Target, an ABM domain-containing protein from Carbonactinospora thermoautotrophica: MKTSRDVPASPPRSTAKLRVVHLVRLHEGAEARFLEAYEQVGRQITTVQGHLSGQLCQSTEDPLQWIITSEWQAPEHYFAWLEGDGHRELVAPMHACVQESRSFRFTVRRETAS

Starting antibody Fv: VH: EVQLQQSGPVLVKPGASVKISCKASGYPFTSSIMHWVRQSNGKSLEWIGRIIVEDGETSYKHNFKDKASLTVDKSSSTAYMELHSLTSEDSAVYYCARSRLFYWGQGTTLTVSS VL: QAVVTQESALTTSPGETVTLTCRSSTGAIKSRPFTNWVQEKPDHLFTGLIAGTGKRGPGVPARFSGSLIGDKAALTITGAQTEDEAIYFCALLIGELQVFGGGTKLTVL

Folding the sequences together gives this model.
């Protein structure tokens, strides 16, 4: 618990928003299937409590290199979705398109909006 | 039909390390979170940590960060927990669990005896 | 750090409705439906009953239900049976961590 003596700049990490970033490299020729698989996941994930936004981004330099990023109201929502019933089957077509991946999770400390 | 089969009981001396296995069947191993939990002599449960099978990302309760190391072998659908620098206080029954804690392994009894 | 609190023991009778509760020191439960309920039967037999506050696991009898009551998570057994005598743990997903309560021993007489 924080006291009111100081003016804290950020919410506690346990209640801060979560940014998830997946760095993904596709198999050659998998782009069309990957886009379709992302849209299928998108139809489900947008109904998930605490999901705020998602983007699928392609590298400007390497057409096989992509980022899947999403923002969540708090970490619990993301981890609950990962364990959700049927999640494994939902994401399997996307995984089939992926040669290698790395995942990162960040708590949001500051943000700006136009 | 989800089943989690753990390795058998272990008796070791203080200072040793041990590696406990948890073999998953009935579902593709690569799409889920595997949790590890211990129960000391019939007392409360302690969550140790979890591993995201897809990318190998781990998270630990603070007091277990230097005690436990979680890994997965996707080809054999097996998760592992290595416990280091064992003391008698580490004697407990250790469990793997998955799918929002719906499915639990049978437990692995660890006895650390001086 | 969050402390998760449960009743230490409750007693009920066959056919009665009993409610077990789970409270977080952070007060986060009612805004975040991430309570899991786990049953421990003799010989360390663990089975998950409820996840996501109210989602029943596969094969779990319909008499088990999860809900929120005020600032607490609740596990309700409607029409308790003698085989429901067990220890019941709640676990809250707080951040990336699962935080277990101390467990409630339910006796069915």
């Amino acid at each position: 618990m924080k006291t009111s003596r100081d003016v804290p700049a950020s919410p506690p990490r346990s209640t801060a928003k979560l940014r998830v970033v997946h760095l993904v490299r596709l198999h050659e020729g998998a782009e069309a299937r990957f886009l379709e698989a992302y849209e299928q996941v998108g139809r489900q994930i947008t109904t998930v409590q605490g999901h705020l936004s998602g983007q699928l981004c392609q590298s400007t330099e390497d057409p096989l290199q992509w980022i899947i990023t999403s923002e969540w109201q708090a970490p619990e929502h993301y981890f609950a979705w990962l364990e959700g019933d049927g999640h494994r089957e939902l994401v399997a077509p996307m995984h089939a398109c992926v040669q290698e991946s790395r995942s990162f999770r960040f708590t949001v400390r500051r943000e700006t909006a136009s | 039909e989800v089943q989690l089969q753990q390795s058998g009981p272990v008796l070791v001396k203080p200072g040793a390390s041990v590696k406990i296995s948890c073999k998953a069947s009935g579902y593709p191993f690569t799409s889920s979170i595997m949790h590890w939990v211990r129960q000391s002599n019939g007392k409360s449960l302690e969550w140790i940590g979890r591993i995201i099978v897809e990318d190998g990302e781990t998270s630990y309760k603070h007091n277990f960060k230097d005690k436990a190391s979680l890994t997965v072998d996707k080809s054999s659908s097996t998760a592992y927990m290595e416990l280091h620098s064992l003391t008698s206080e580490d004697s407990a029954v250790y469990y793997c669990a998955r799918s929002r804690l719906f499915y639990w392994g049978q437990g692995t009894t660890l006895t650390v005896s001086s | 750090q969050a402390v998760v609190t449960q009743e230490s023991a409750l007693t009920t009778s066959p056919g009665e409705t009993v409610t077990l509760t789970c409270r977080s020191s952070t007060g986060a439960i009612k805004s975040r439906p991430f309570t899991n309920w786990v049953q421990e039967k003799p010989d360390h037999l663990f089975t998950g009953l409820i996840a996501g506050t109210g989602k029943r696991g596969p094969g779990v009898p319909a008499r088990f239900s999860g809900s929120l009551i005020g600032d607490k998570a609740a596990l309700t057994i409607t029409g308790a049976q003698t085989e429901d005598e067990a220890i019941y743990f709640c676990a809250l997903l707080i951040g990336e961590l699962q935080v277990f309560g101390g467990g409630t021993k339910l006796t069915v007489l």

Numbering is sequential along each chain. Binder residues carry a VH or VL label, and unlabelled residues belong to the target. Every complex here is a model, and every binding outcome is a prediction drawn from it, not a measurement.

The site is mostly helical, with a neighbouring strand. Its acidic E76 and E83 meet VL R32 and VH H35, respectively, while hydrophobic F79 and L82 lie against VL L93 and VH I33. On the strand, R105 forms salt bridges with VH D55 and VH E57.

## Mutant 1: VH F102→G

VH F102, in CDR-H3, has no steady contact with the target. With VH F102→G, the binder is predicted to bind about as readily as before. Glycine makes no contact either, and VH I52 leaves L82. The ring seems dispensable here, and the starting Fv remains the working design.

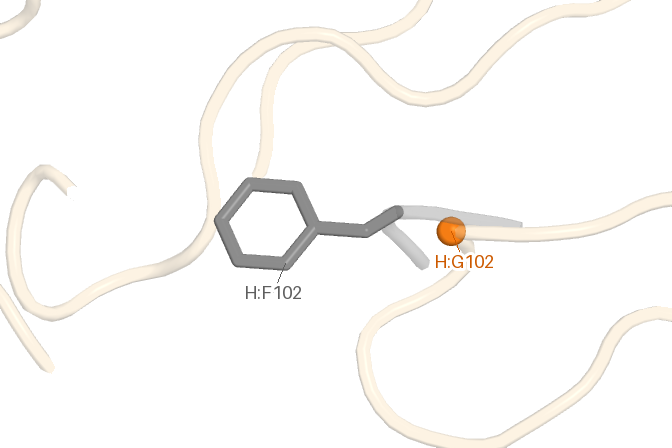
VH F102→G, with no target residue near enough to draw; close-ups show old side chains in gray, new ones in orange and target residues in blue. The close-ups each come from a single predicted structure, whose polar contacts are dashed; the text goes by what most predictions agree on, which may be fewer bonds.

## Mutant 2: VH Y27→F

VH Y27, in CDR-H1, only grazes E89. Carrying VH Y27→F, the modelled complex appears about as stable as the working design. Phenylalanine loses that touch, suggesting the hydroxyl matters little. Elsewhere, VH R100 gains a salt bridge to D85 and VH I52 leaves L82. The edit is not kept.

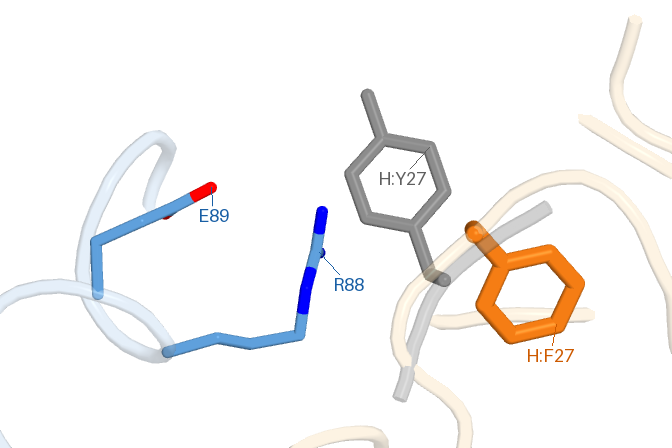
VH Y27→F beside R88 and E89.

## Mutant 3: VL G95→L

VL G95, in CDR-L3, hydrogen-bonds to E76 through its backbone. The predicted grip of the VL G95→L mutant loosens. Its placement is too uncertain to read contacts from, but leucine may crowd the approach or restrict a bend that glycine allows. Glycine stays.

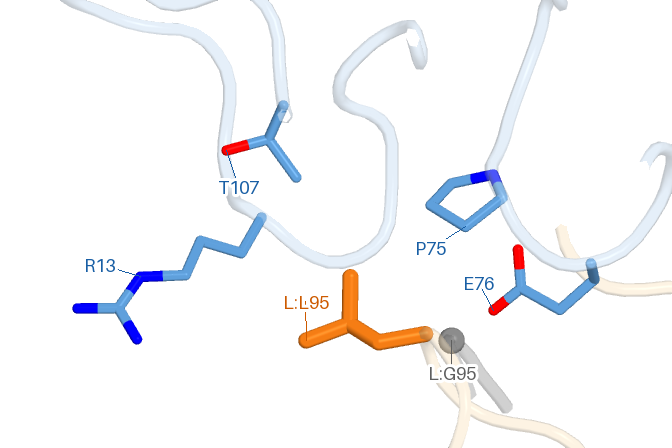
VL G95→L with R13, P75, E76 and T107.

## Mutant 4: VH Y27→T

This edit replaces the tyrosine that brushes E89 with a small polar residue. Relative to the working design, VH Y27→T leaves the predicted association essentially unaltered. Threonine makes no steady contact, and VH I52 again leaves L82. Neither ring nor phenolic hydroxyl seems necessary, and the edit is set aside.

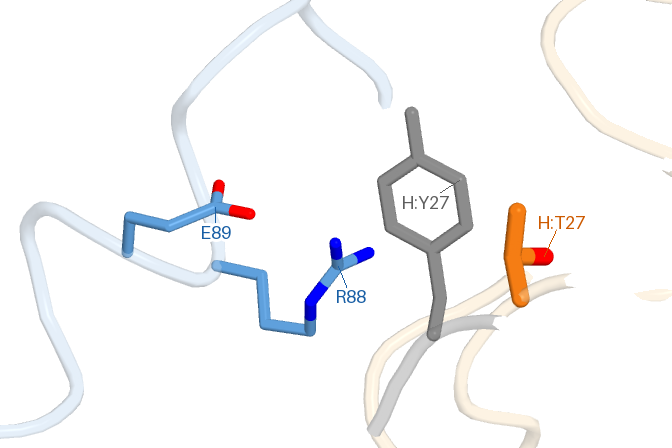
VH Y27→T beside R88 and E89.

## Mutant 5: VL P33→I

VL P33, in CDR-L1, rests against Q49. With VL P33→I, the binder is expected to bind much as before. Isoleucine reaches both Q49 and A80, and VL S31 hydrogen-bonds to Q49, but VL R32 loses its packing and salt bridge with E76. Gains and losses may cancel, and proline stays.

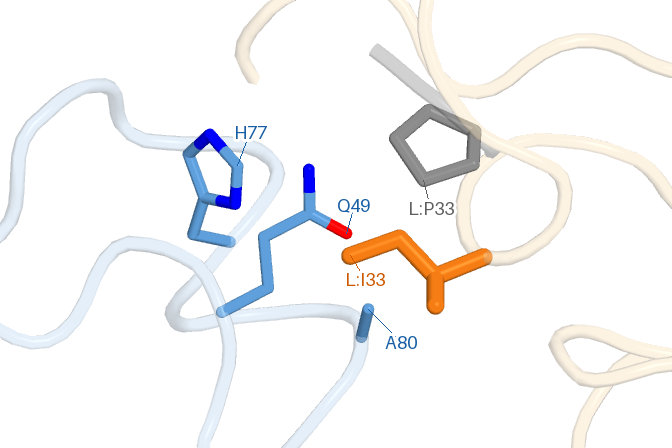
VL P33→I with Q49, H77 and A80.

## Mutant 6: VH P28→S

VH P28, in CDR-H1, has no lasting target contact. Carrying VH P28→S, the complex is predicted to be about as stable as the working design. Serine hydrogen-bonds to R88, while VL P33 leaves Q49. A bond at the edge of the site may gain little over bonding to water. The edit is dropped.

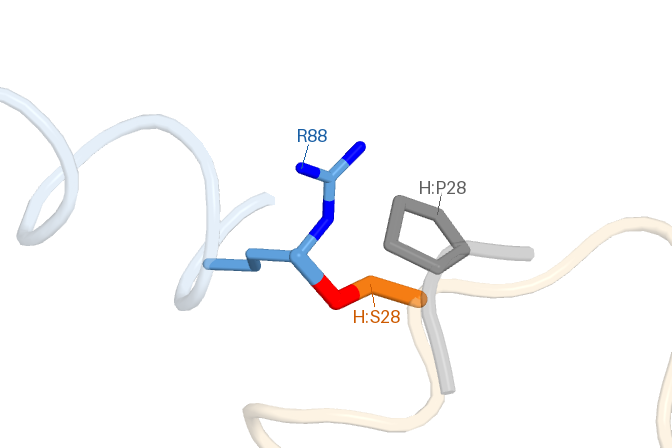
VH P28→S near R88, with the old binder laid onto the new pose.

## Mutant 7: VH H35→Y

VH H35, in CDR-H1, packs against E83 and hydrogen-bonds to it. The computed grip of the VH H35→Y mutant loosens sharply, and no reliable pose emerges. Tyrosine can also donate a hydrogen bond, but is probably too long for the spacing that histidine fits. Histidine stays.

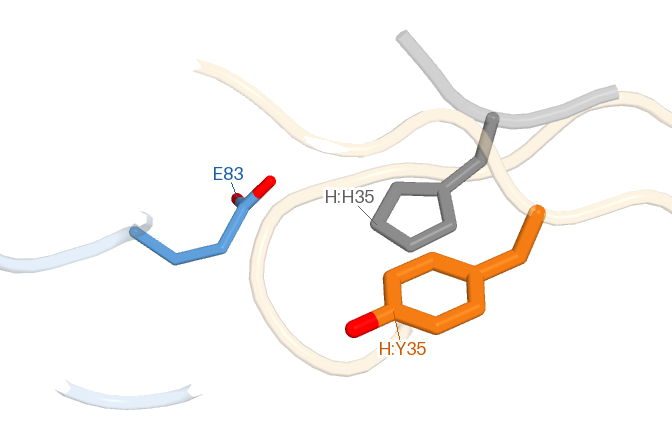
VH H35→Y beside E83.

## Mutant 8: VL P33→S

The proline lying against Q49 now becomes a small polar residue. Relative to the working design, VL P33→S leaves the predicted association about the same. Serine just brushes A80, and VH I52 leaves L82. As with isoleucine, VL S31 gains Q49 while VL R32 loses E76, so that trade probably follows from removing proline. The edit is not kept.

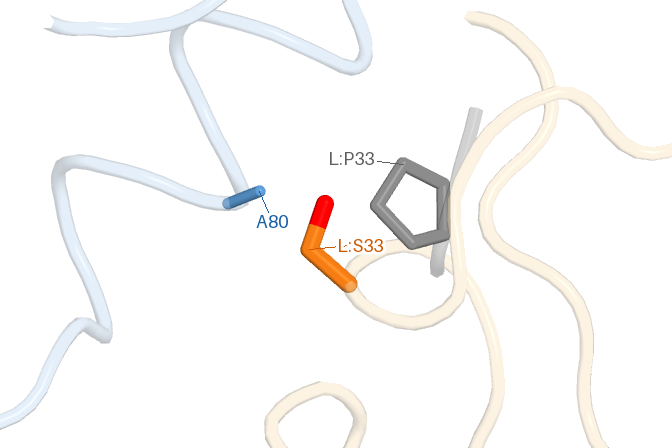
VL P33→S near A80, with the old binder laid onto the new pose.

## Mutant 9: VH D55→L

VH D55, in CDR-H2, forms a salt bridge with R105. With VH D55→L, the binder is predicted to bind less readily. The model cannot place it with confidence. Leucine changes both charge and size, and its bulk may fit poorly against the target's strand. The edit is dropped.

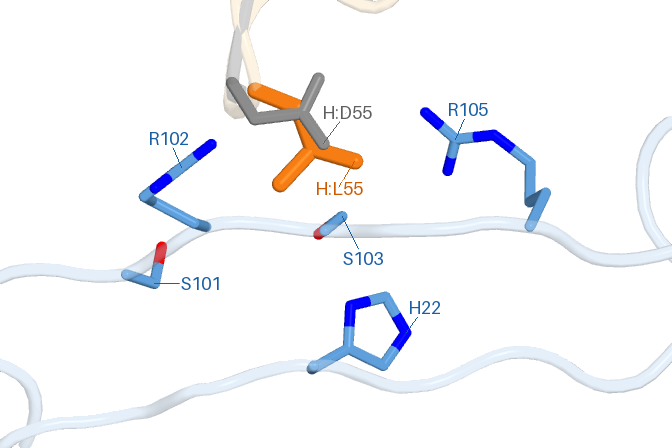
VH D55→L, laid onto the earlier pose, with H22, S101, R102, S103 and R105.

## Mutant 10: VH S31→M

VH S31, in CDR-H1, lies against R88. Carrying VH S31→M, the modelled complex appears about as stable as the working design. Methionine reaches H95 instead, while VH I52 leaves L82 and VL L93 leaves F79. The longer side chain seems to shift packing without improving it, and serine stays.

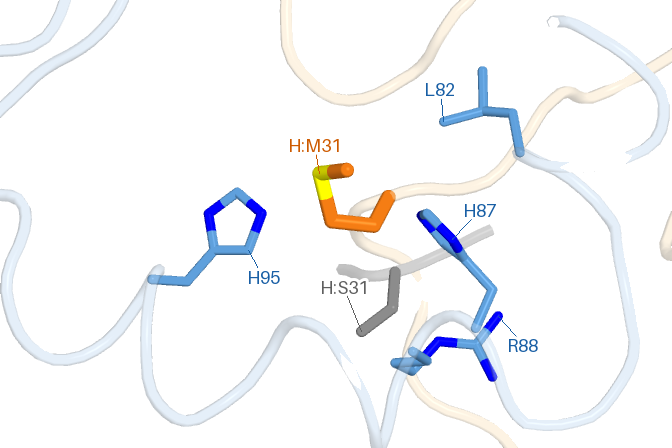
VH S31→M with L82, H87, R88 and H95.

## Mutant 11: VH D55→G

This edit removes the side chain that pairs VH D55 with R105. The predicted grip of the VH D55→G mutant tightens. Glycine has no steady contact, but VH S59 and the backbone of VH T58 now hydrogen-bond to R105, and VH R50 no longer sits near that like charge. VH R100 also gains a bond to the E83 backbone, while VL P33 leaves Q49.

Glycine probably lets CDR-H2 settle in a way that outweighs the lost salt bridge, which points to bulk as leucine's problem. This becomes the working design.

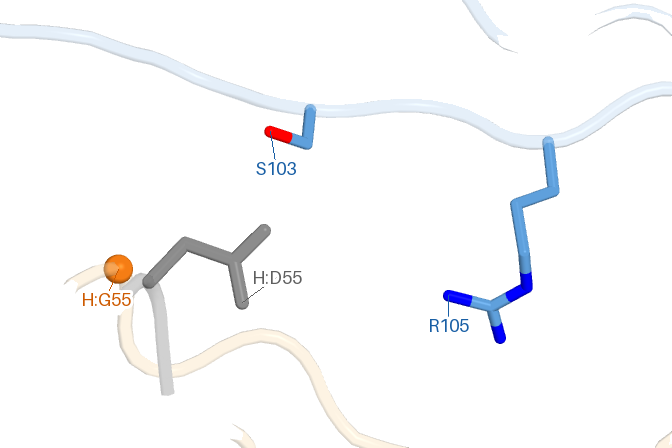
VH D55→G with S103 and R105.

## Mutant 12: VH G56→D

Next along CDR-H2, VH G56 has no steady target contact. Relative to the working design, VH G56→D greatly strengthens the predicted association. Aspartate makes no steady contact either. VH E57 gains packing against Y78, while VL F34 and VL L93 leave A80 and VL G95 loses a backbone bond to E76.

These contacts do not explain so large a gain, though aspartate may stabilize the loop's shape. The edit joins VH D55→G in the working design.

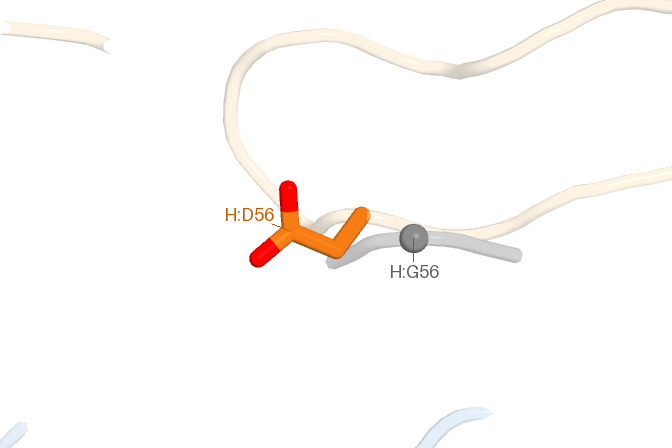
VH G56→D, with no target residue near enough to draw.

## Mutant 13: VL E96→W

VL E96, in CDR-L3, now packs against P75, F79 and R105, and forms a salt bridge with R105. With VL E96→W, the binder is predicted to bind less readily. Tryptophan keeps P75 and F79 but loses R105. VL R32 regains its bridge to E76 and VL F34 returns to A80, apparently too little to replace the charge pairing. Glutamate stays.

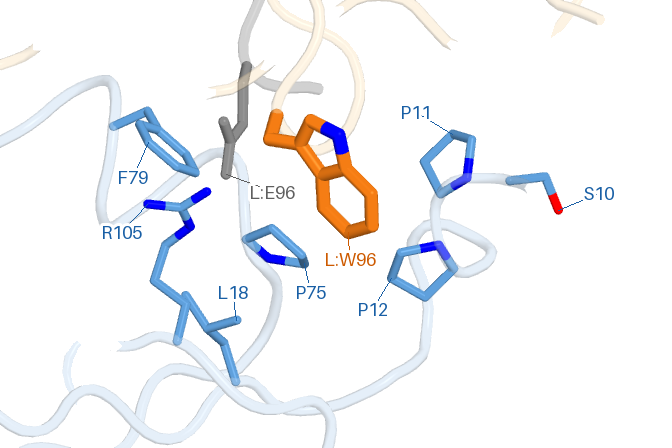
VL E96→W with nearby target residues including P75, F79 and R105.

## Mutant 14: VH G55→F

In the working design, VH G55 just grazes S101. Carrying VH G55→F, the modelled complex appears far less stable. The ring packs against H22, S101 and S103, but the binder shifts, pulling VH R50 off F79 and VH E57 off Y78. Despite added contacts with R88 and A80, making room for the ring seems costly. The edit is dropped.

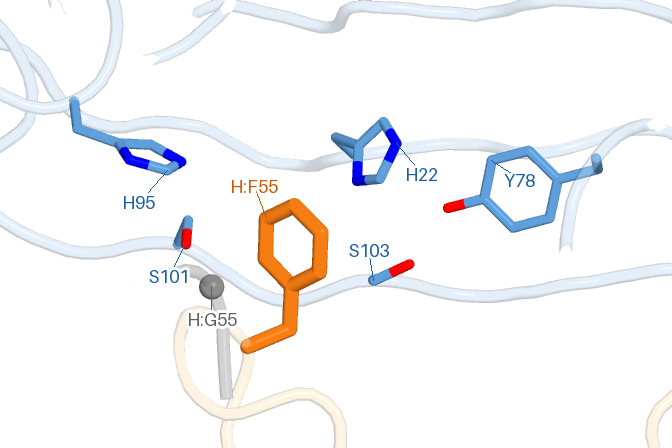
VH G55→F with H22, Y78, H95, S101 and S103.

## Mutant 15: VL L93→D

VL L93, in CDR-L3, packs against E76 and F79. The predicted grip of the VL L93→D mutant loosens greatly, with no dependable pose. Aspartate probably both removes hydrophobic cover from F79 and brings a repelling charge to E76. Leucine stays.

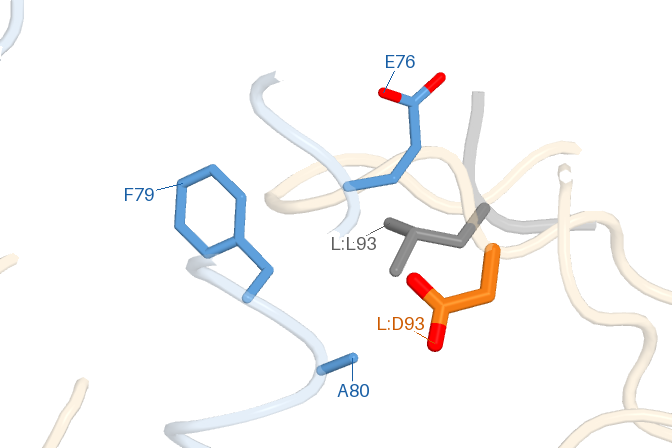
VL L93→D, laid onto the earlier pose, with E76, F79 and A80.

## Mutant 16: VH G55→D

The glycine that brushes S101 reverts to aspartate, now beside VH D56. Relative to the working design, VH G55→D greatly weakens the predicted association. Aspartate only skims S103 and does not recover its bridge to R105. The binder shifts, again losing the VH R50 contact with F79 and the VH E57 contacts with Y78, and VH R50 returns near R105. Gains at R88 and E76 do not compensate.

Since leucine, phenylalanine and aspartate all trail glycine, the loop probably needs its small size or backbone freedom. Glycine stays.

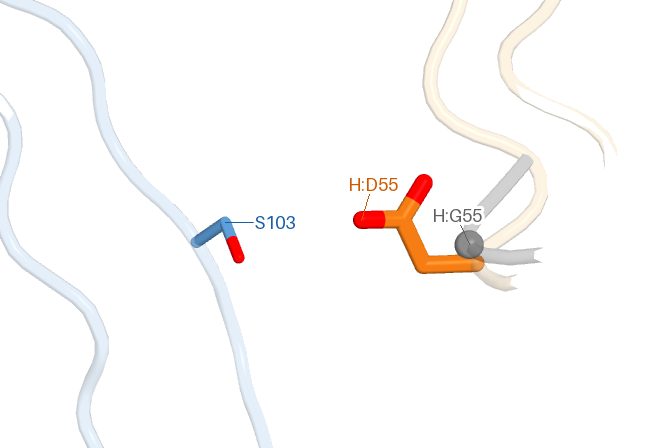
VH G55→D near S103, with the old binder laid onto the new pose.

## Mutant 17: VH F102→G

VH F102 still has no steady target contact, but CDR-H2 has changed since this edit was first tried. With VH F102→G, the binder is now predicted to bind more readily. Glycine itself contacts nothing steadily. VH S31 gains packing against R88 and a hydrogen bond to H95, and VH E54 bonds to S101, while VL G95 loses its bond to E76 and VL E96 its packing against R105.

Removing the ring may let the loops reseat, with a benefit that depends on the altered CDR-H2. The edit is kept.

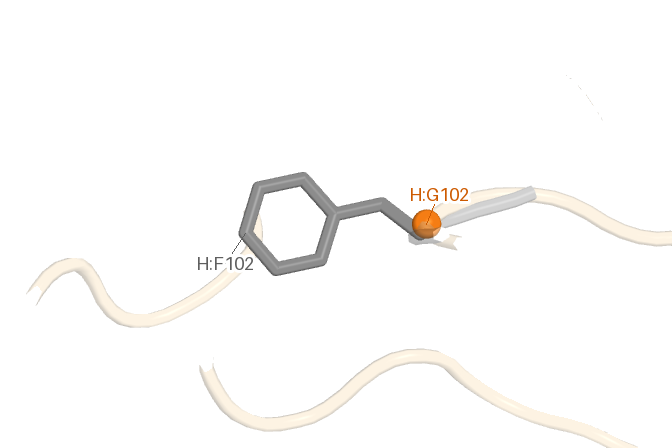
VH F102→G, with the old binder laid onto the new pose and no target residue near enough to draw.

## What this target wants

The best design carries VH D55→G, VH G56→D and VH F102→G. It is predicted to bind far better than the start, with a confidently modelled interface.

Final Fv: VH: EVQLQQSGPVLVKPGASVKISCKASGYPFTSSIMHWVRQSNGKSLEWIGRIIVEGDETSYKHNFKDKASLTVDKSSSTAYMELHSLTSEDSAVYYCARSRLGYWGQGTTLTVSS VL: QAVVTQESALTTSPGETVTLTCRSSTGAIKSRPFTNWVQEKPDHLFTGLIAGTGKRGPGVPARFSGSLIGDKAALTITGAQTEDEAIYFCALLIGELQVFGGGTKLTVL

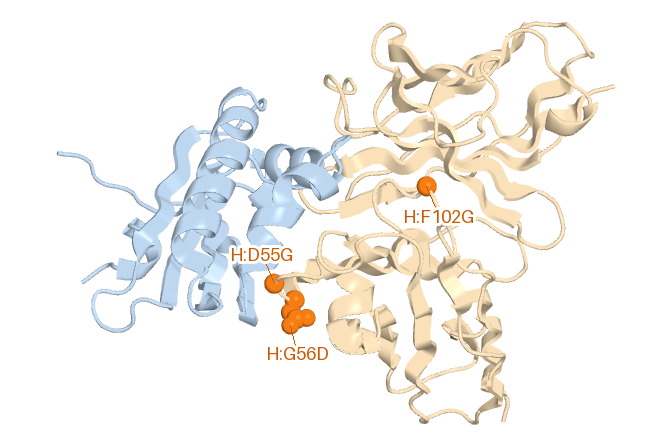
The final complex, with the target in pale blue, the binder in pale orange and side chains that differ from the start as orange spheres.

On the helical face, the predictions favor a compact hydrogen-bond donor for E83, supplied by VH H35, and hydrophobic packing against F79, supplied by VL L93. VH I33 and VH I52 cover L82, and VH R100 and VL K55 pair with D85, though these binder positions were never varied.

Along the strand, they favor acidic and polar partners for R105: VL E96, VH E57 and VH S59. Glycine at VH 55 lets the backbone bond to S103 in the final model. Aspartate at VH 56 and, in that setting, glycine at VH 102 seem to help indirectly.

The predictions argue against a side chain at VH 55, bulk at VH 35 or VL 95, acid at VL 93, and trading the charge of VL 96 for an aromatic ring. The edits tried at VH 27, VH 28, VH 31 and VL 33 make little predicted difference, even when they add a contact.